Q: What is the starting design, and how does it sit on its target?

A: It is a helical minibinder against a DUF3168 domain-containing protein from Rheinheimera.

Target: MSDAAPIEFTIRDYLLAQPEIQALVVDRITPVYPDEDAEFPYIIYQASKPKRQRDLDGEKSDIGDFVMTFKLVAENFVQLKLLVKEVTTALEDCTDANDHYAFINIDVEEVDQEGDPEQLWVSSDLVSEITFKYMS

Starting binder: MFRAREIAREAKEEFEEFMKESSSPEDREEIRLYFFWFLHQVIFYARKLEKVPDPEDREEAEEEFNERLELILKVFIRRGREIVRRSR

Co-folded model of the target and the binder:
């Protein structure tokens, strides 16, 4: 049995626990691709491999970093604007911890919006830089 | 029963109070965005309920949709209060 679930699942579960996120997406936060026939709005995510910081002697510390990218997809601009606001707020307020990880800092940057006029959806990407501590 | 009208009436009353209490055009616009989102959700669930043909399934859907709209109302009210409070 693996020792721990991927760290991005901790962030996903944290977001799903927020009433503000539930009100917008219900439970529609999935890796890489949305579920088939997903209703708007939804969130998809990808995460880089976590890397431990090294000290001056080259020894691995208990502090790690990774990048998590969220694609927020909505049916209209109002829905997207609220989704961006609520996800950004939740991530920036996150100081959660579990048996494996304690989050120290999450910096979020919204990148350009896009839309598909034939399919009538709009989206934004959020790039989050996450610093965390490995727990014993 | 589907309680969308009751929930919408409560949201409208709160919206009107938030608009009276807000101090800036930016705050008012943010409150409007949440309120328009809320109204869209009411319409969305009303339409979704119309597509449920079986009476027993419809009764279950009504309970689920009422819970969804009540959550959405709570989020609207909490954010509206937060916006008004930060202006003071």
């Amino acid at each position: 049995m693996s020792d721990a679930a991927p760290i991005e699942f901790t962030i996903r579960d944290y977001l799903l626990a927020q009433p503000e996120i539930q009100a917008l997406v219900v439970d529609r936060i999935t890796p890489v691709y949305p579920d088939e026939d997903a209703e708007f709005p939804y969130i998809i995510y990808q995460a880089s491999k976590p890397k431990r910081q090294r000290d001056l002697d080259g020894e691995k510390s208990d502090i790690g970093d990774f990048v998590m990218t969220f694609k927020l997809v909505a049916e209209n601009f109002v829905q997207l604007k609220l989704l961006v606001k609520e996800v950004t707020t939740a991530l920036e307020d996150c100081t959660d911890a579990n048996d494996h990880y304690a989050f120290i800092n999450i910096d979020v940057e919204e990148v350009d919006q896009e839309g598909d006029p034939e399919q009538l959806w709009v989206s934004s990407d959020l790039v989050s830089e996450i610093t965390f501590k490995y727990m014993s | 029963m589907f309680r969308a009208r009751e929930i919408a009436r409560e949201a409208k009353e709160e919206f009107e109070e938030f608009m009276k209490e807000s101090s800036s055009p930016e705050d008012r616009e943010e409150i409007r965005l949440y309120f328009f989102w809320f109204l869209h959700q009411v319409i969305f669930y009303a339409r979704k309920l119309e597509k449920v043909p079986d009476p027993e399934d419809r009764e279950e859907a009504e309970e689920e949709f009422n819970e969804r709209l009540e959550l959405i109302l709570k989020v609207f009210i909490r954010r509206g209060r937060e916006i008004v409070r930060r202006s003071r």

All structures and outcomes here are computed predictions, not measurements. The binder's second helix lays Leu33, Tyr34 and Trp37 around target Leu82, while its third crosses target Ala23. Salt bridges to target Glu20, Glu39, Lys85 and Glu86 surround this patch. Each mutant is built on and compared with the incumbent, the best design so far.

Q: What do Y34K and I72T do? Binder Tyr34 packs against target Leu82 and Lys85 and hydrogen-bonds to Glu86; binder Ile72 touches target Ala23.

A: Predicted affinity is far lower, and no reliable pose emerges. Both substitutions trade hydrophobic surface for polarity, so either could be responsible.

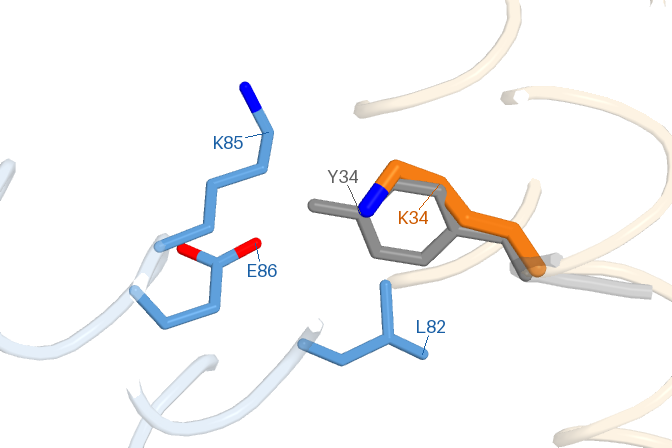
Y34K overlaid on the earlier pose near target Leu82, Lys85 and Glu86, with the old side chain gray, the new one orange and target residues blue. Each close-up shows one of several predicted models, with close polar atoms joined by dashes; only those that persist from model to model count as bonds in the text.

Q: And K48A with R78K? Binder Lys48 forms a salt bridge with target Glu39, and binder Arg78 with target Glu20.

A: The predicted effect is strongly negative, leaving the placement uncertain. Lysine keeps the charge at 78 while alanine removes it at 48, making K48A the likelier cause.

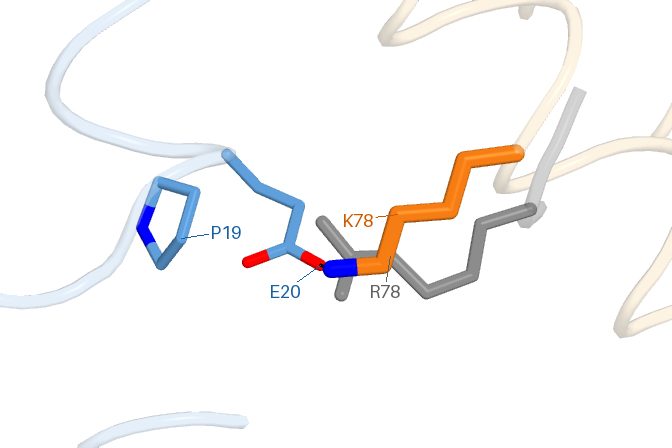
R78K beside target Pro19 and Glu20.

Q: What about W37F with H40Q? Binder Trp37 rests on target Ala23, Leu24 and Leu82, and binder His40 grazes target Asn76.

A: This pair is expected to enhance affinity and becomes the incumbent. Phe37 packs against target Leu24, Gln79 and Leu82, Gln40 hydrogen-bonds to target Asn76, and binder Phe44 reaches target Glu39. Binder Arg68 loses its hydrogen bonds to the target backbone, and binder Arg79 its bridge to target Glu20. The smaller ring and new polar contact may seat the second helix better, but their shares are unknown.

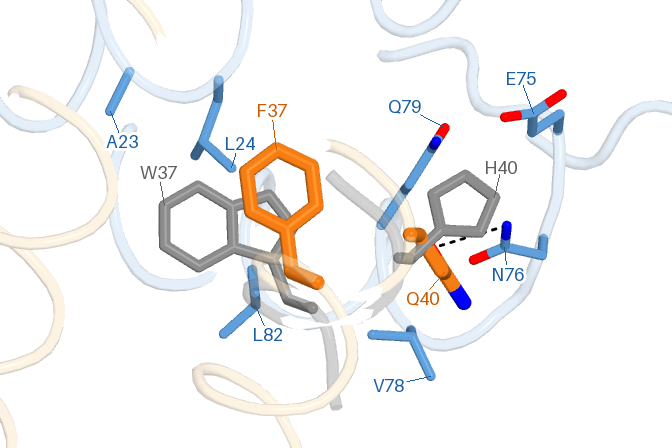
W37F and H40Q among target Ala23, Leu24, Asn76, Gln79 and Leu82.

Q: How do L33G and R68Q fare? Binder Leu33 covers target Val78, Lys81 and Leu82; binder Arg68 leans on target Val26.

A: Predicted affinity is lower. Gln68 hydrogen-bonds to the backbone of target Gln22, but Gly33 only brushes target Val78 and Leu82. Glycine probably costs both packing and helix stability.

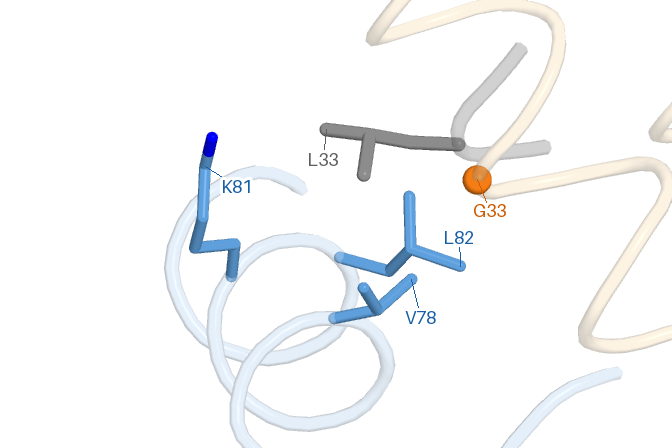
L33G opposite target Val78, Lys81 and Leu82.

Q: Suppose F37W accompanies R78K, with Phe37 on target Leu24, Gln79 and Leu82, and Arg78 paired with target Glu20?

A: Predicted affinity is essentially unchanged, so the incumbent stays. Trp37 resumes its original contacts and Lys78 keeps the salt bridge. Binder Arg68 regains its backbone bonds while binder Phe44 leaves target Glu39. Both substitutions seem tolerable, which adds to the suspicion on K48A.

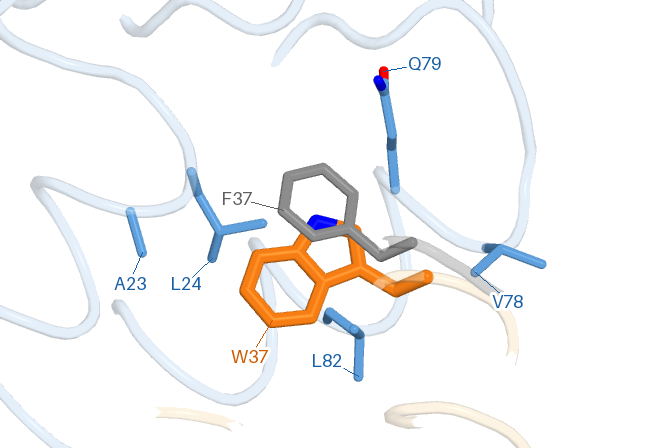
F37W near target Ala23, Leu24, Gln79 and Leu82.

Q: What happens with R68Q and R88Q? Arg68 touches target Val26, while the binder's terminal Arg88 has no lasting target contact.

A: The predicted effect is positive, and both carry forward. Gln68 hydrogen-bonds to the backbone of target Gln22 and Ala23, which plausibly suits a compact amide. Gln88 makes no steady contact, though its lost charge could contribute. This also points to glycine as the earlier liability.

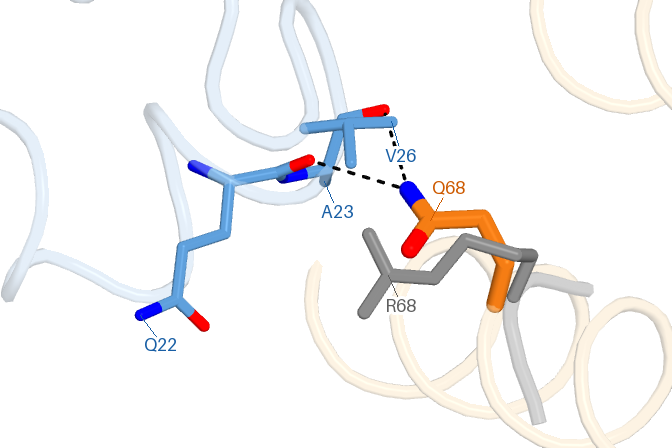
R68Q beside target Gln22, Ala23 and Val26.

Q: And L33V with F44Y? Leu33 spans target Val78, Lys81 and Leu82, and Phe44 lies against target Glu39.

A: These are expected to reduce affinity sharply. Tyr44 still meets target Glu39, but Val33 misses target Lys81. Binder Gln40 also loses its bond to target Asn76, and binder Glu30 its packing on target Lys85. Valine may be too short, although the added hydroxyl could matter too.

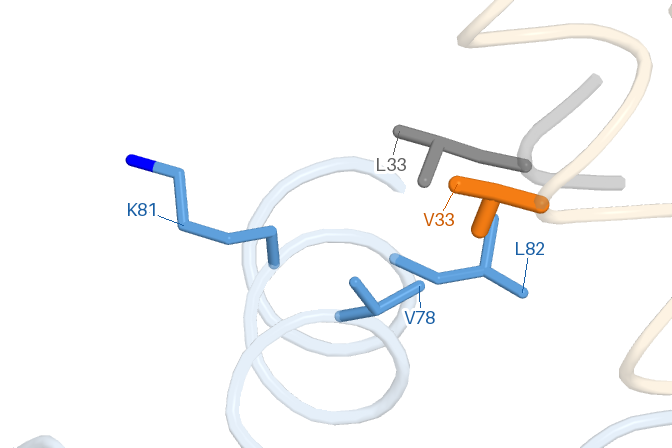
L33V facing target Val78, Lys81 and Leu82.

Q: What of F36E with E60R? Binder Phe36 skims target Val78, and binder Glu60 has no steady partner on the target.

A: Predicted affinity is higher, making this the incumbent. Glu36 packs against target Val78, presumably through its methylene groups, while Arg60 makes no lasting contact. The contacts do little to explain the gain.

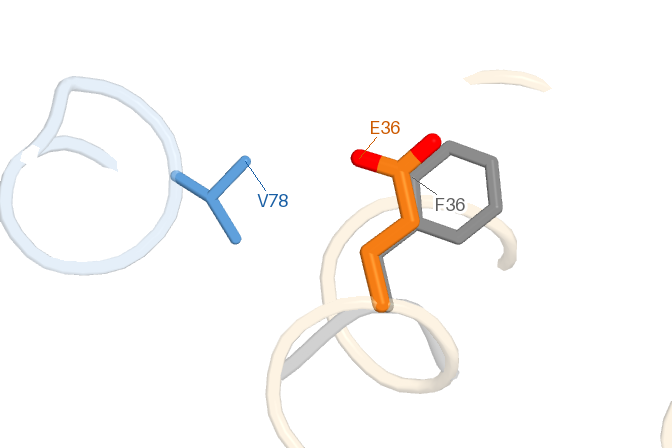
F36E next to target Val78.

Q: How about F37H with R79Q? Phe37 now touches target Ala23, Leu24, Gln79 and Leu82. Binder Arg79 pairs with target Glu86, close to the like charge of target Lys85.

A: The predicted effect is heavily negative, with no dependable pose. A polar ring probably suits the leucine patch poorly, and glutamine cannot keep the salt bridge.

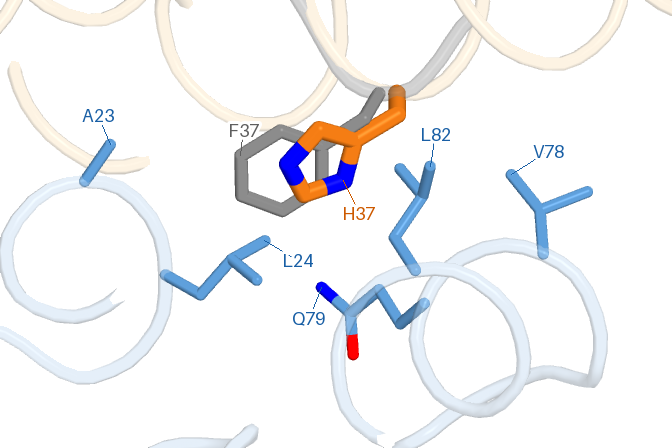
F37H among target Ala23, Leu24, Gln79 and Leu82.

Q: And Y34F with R79E? Tyr34 now packs on target Leu82 and Glu86 and hydrogen-bonds to Lys85 and Glu86, while Arg79 bridges to that same glutamate.

A: Predicted affinity is much lower, and the binder cannot be placed with confidence. Target Glu86 would lose both partners and face another negative charge, a plausible combined cause.

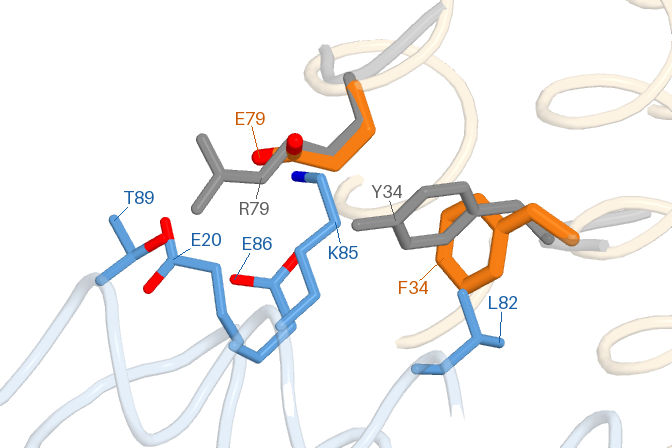
R79E and Y34F overlaid on the earlier pose near target Glu20, Leu82, Lys85 and Glu86.

Q: What do E36W and R79K do, given Glu36 on target Val78 and Arg79 paired with target Glu86?

A: They are expected to reduce affinity greatly. Yet Trp36 still packs on target Val78 and Lys79 keeps the bridge, so the contacts leave the drop unexplained.

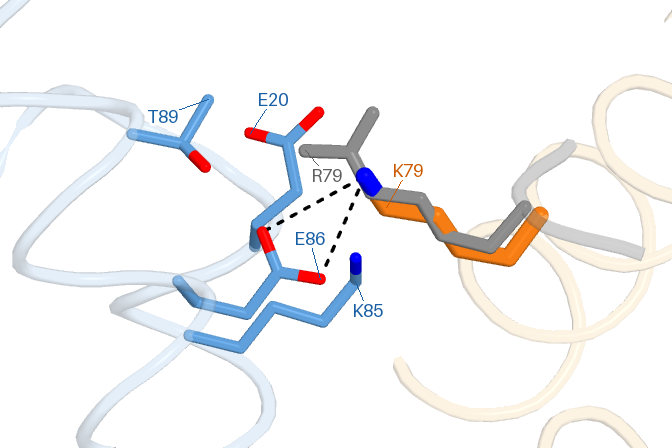
R79K near target Glu20, Lys85, Glu86 and Thr89.

Q: What about L33R with Y34D? Leu33 and Tyr34 share target Leu82, with the leucine also on target Val78 and Lys81, and the tyrosine bonded to target Lys85 and Glu86.

A: The predicted effect is severely negative, and no trustworthy pose results. Charges replace the hydrophobic cover of target Leu82, and each may be repelled, Arg33 by target Lys81 and Asp34 by target Glu86.

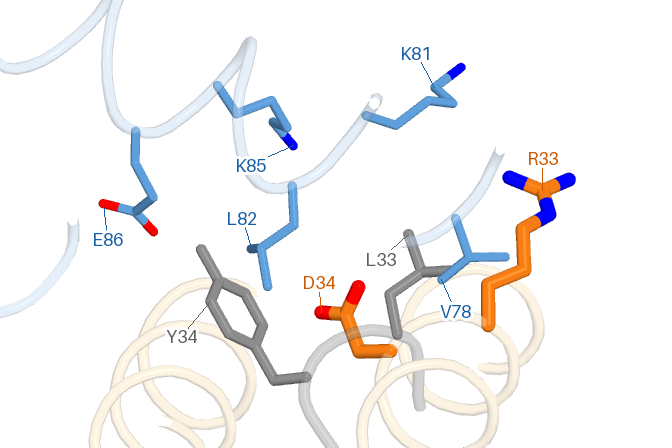
L33R and Y34D opposite target Val78, Lys81, Leu82, Lys85 and Glu86.

Q: And Y34W with E36W, where Tyr34 engages target Leu82, Lys85 and Glu86, and Glu36 touches target Val78?

A: Predicted affinity is lower. Trp34 packs on target Ala23, Leu24, Leu82 and Glu86 without tyrosine's hydrogen bonds, and Trp36 hardly reaches target Val78. Binder Glu29 gains a bridge to target Lys81, but binder Glu30 nears the like-charged target Glu86. Extra packing apparently fails to offset these costs.

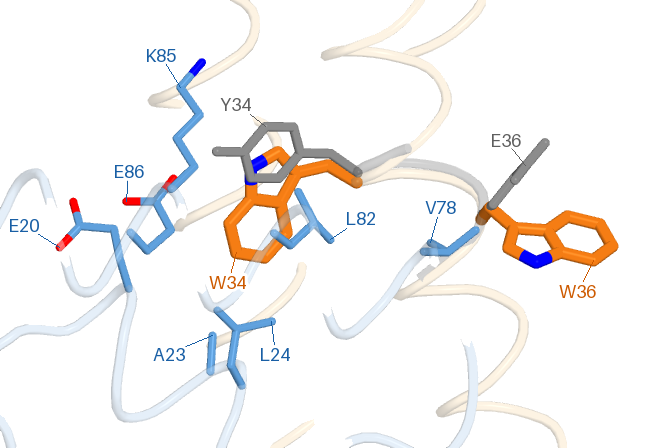
Y34W and E36W near target Ala23, Leu24, Val78, Leu82 and Glu86.

Q: How do F37L and Y45M fare? Phe37 sits among target Ala23, Leu24, Gln79 and Leu82; binder Tyr45 just reaches target Val26.

A: Expected affinity is far lower, with the pose unresolved. Leucine may not fill the space an aromatic ring does, though Tyr45 could also support the binder's fold.

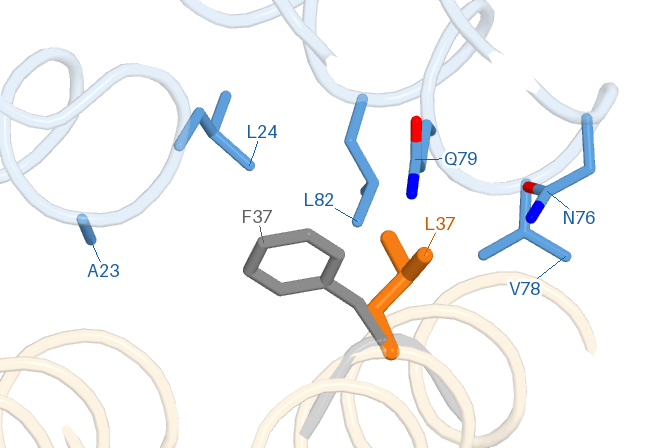
F37L overlaid on the earlier pose near target Ala23, Leu24, Gln79 and Leu82.

Q: What of Y34E with F37W? Both old rings touch target Leu82, with Tyr34 bonded to target Lys85 and Glu86, and Phe37 extending to target Ala23, Leu24 and Gln79.

A: The predicted effect is strongly negative, and the placement is unreliable. Trp37 is tolerated in an earlier mutant, so the likelier culprit is Glu34, which removes a ring and brings negative charge toward target Glu86.

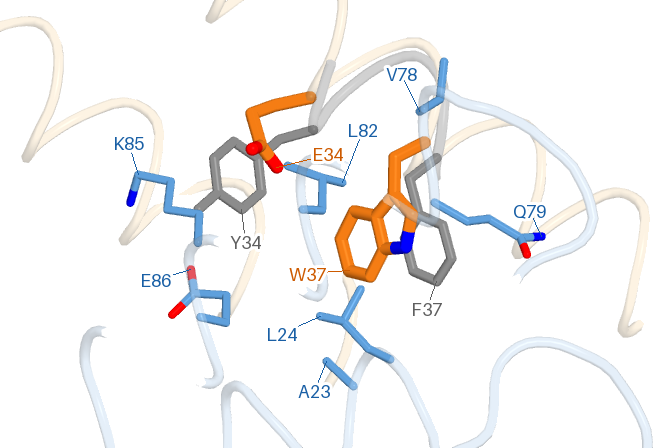
F37W and Y34E overlaid on the earlier pose near target Leu24, Leu82, Lys85 and Glu86.

Q: And Y34L with L71A? Tyr34 contacts target Leu82, Lys85 and Glu86, while binder Leu71 covers target Pro19, Gln22 and Ala23.

A: These are expected to reduce affinity steeply, and no convincing pose appears. Leu34 cannot make tyrosine's hydrogen bonds and Ala71 offers little packing, so both helices may lose their grip.

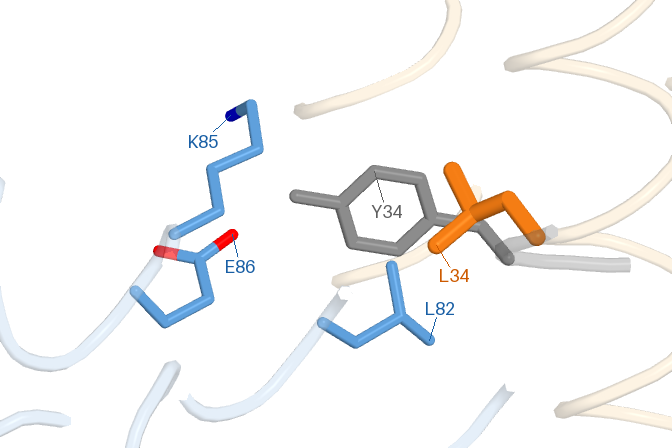
Y34L overlaid on the earlier pose near target Leu82, Lys85 and Glu86.

Q: What happens with L33F and R78V? Leu33 lies on target Val78, Lys81 and Leu82, and Arg78 pairs with target Glu20.

A: Predicted affinity is much lower, with the binding position in doubt. Phenylalanine may crowd leucine's site, and valine cannot form the salt bridge.

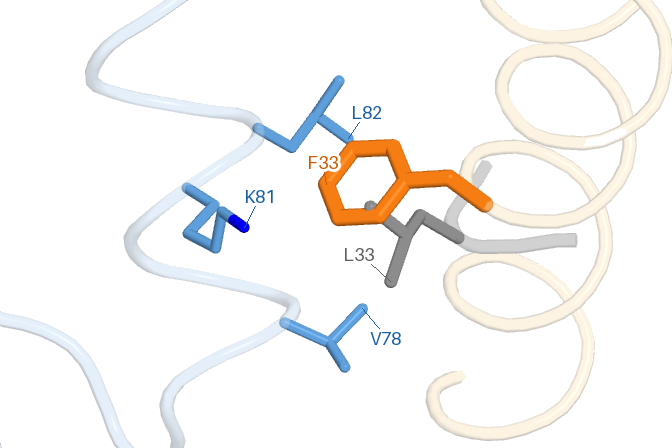
L33F facing target Val78, Lys81 and Leu82.

Q: Which design is best overall?

A: The incumbent carrying F36E, W37F, H40Q, E60R, R68Q and R88Q. Its modelled interface is confident, and its predicted affinity is far higher than the starting design's.

Final binder: MFRAREIAREAKEEFEEFMKESSSPEDREEIRLYFEFFLQQVIFYARKLEKVPDPEDRERAEEEFNEQLELILKVFIRRGREIVRRSQ

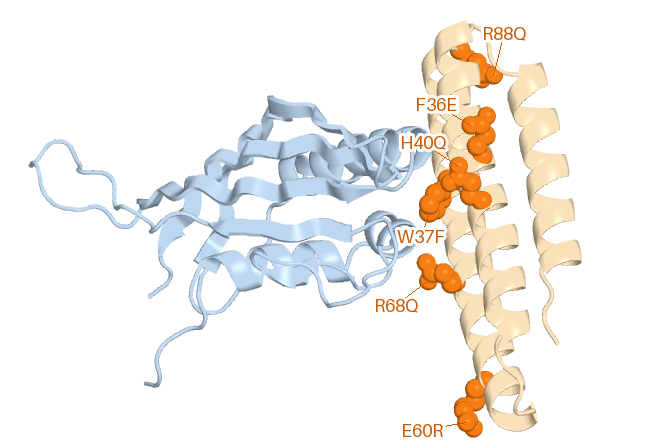
The final complex, with the target pale blue, the binder pale orange and side chains that differ from the start as orange spheres.

Q: What does this target want from a binder?

A: The predictions favor hydrophobic cover for target Ala23, Leu24, Val78 and Leu82. That means leucine at binder position 33, tyrosine at 34, whose hydroxyl also serves target Lys85 and Glu86, and phenylalanine or tryptophan at 37. Binder Leu71, Ile72 and Val75 complete the packing around target Ala23.

At the rim, they favor glutamines at binder 40 and 68, for target Asn76 and the backbone of target Gln22 and Ala23, with glutamate rather than tryptophan at binder 36. The favored salt bridges join binder Glu30 to target Lys85, binder Lys48 to target Glu39, arginine or lysine at binder 78 to target Glu20, and binder Arg79 to target Glu86.

They disfavor resizing binder Leu33, replacing binder Tyr34, putting charged or polar groups into the hydrophobic patch, and removing the positive charges that face target glutamates. Because the substitutions come in pairs, each single-position preference remains an inference.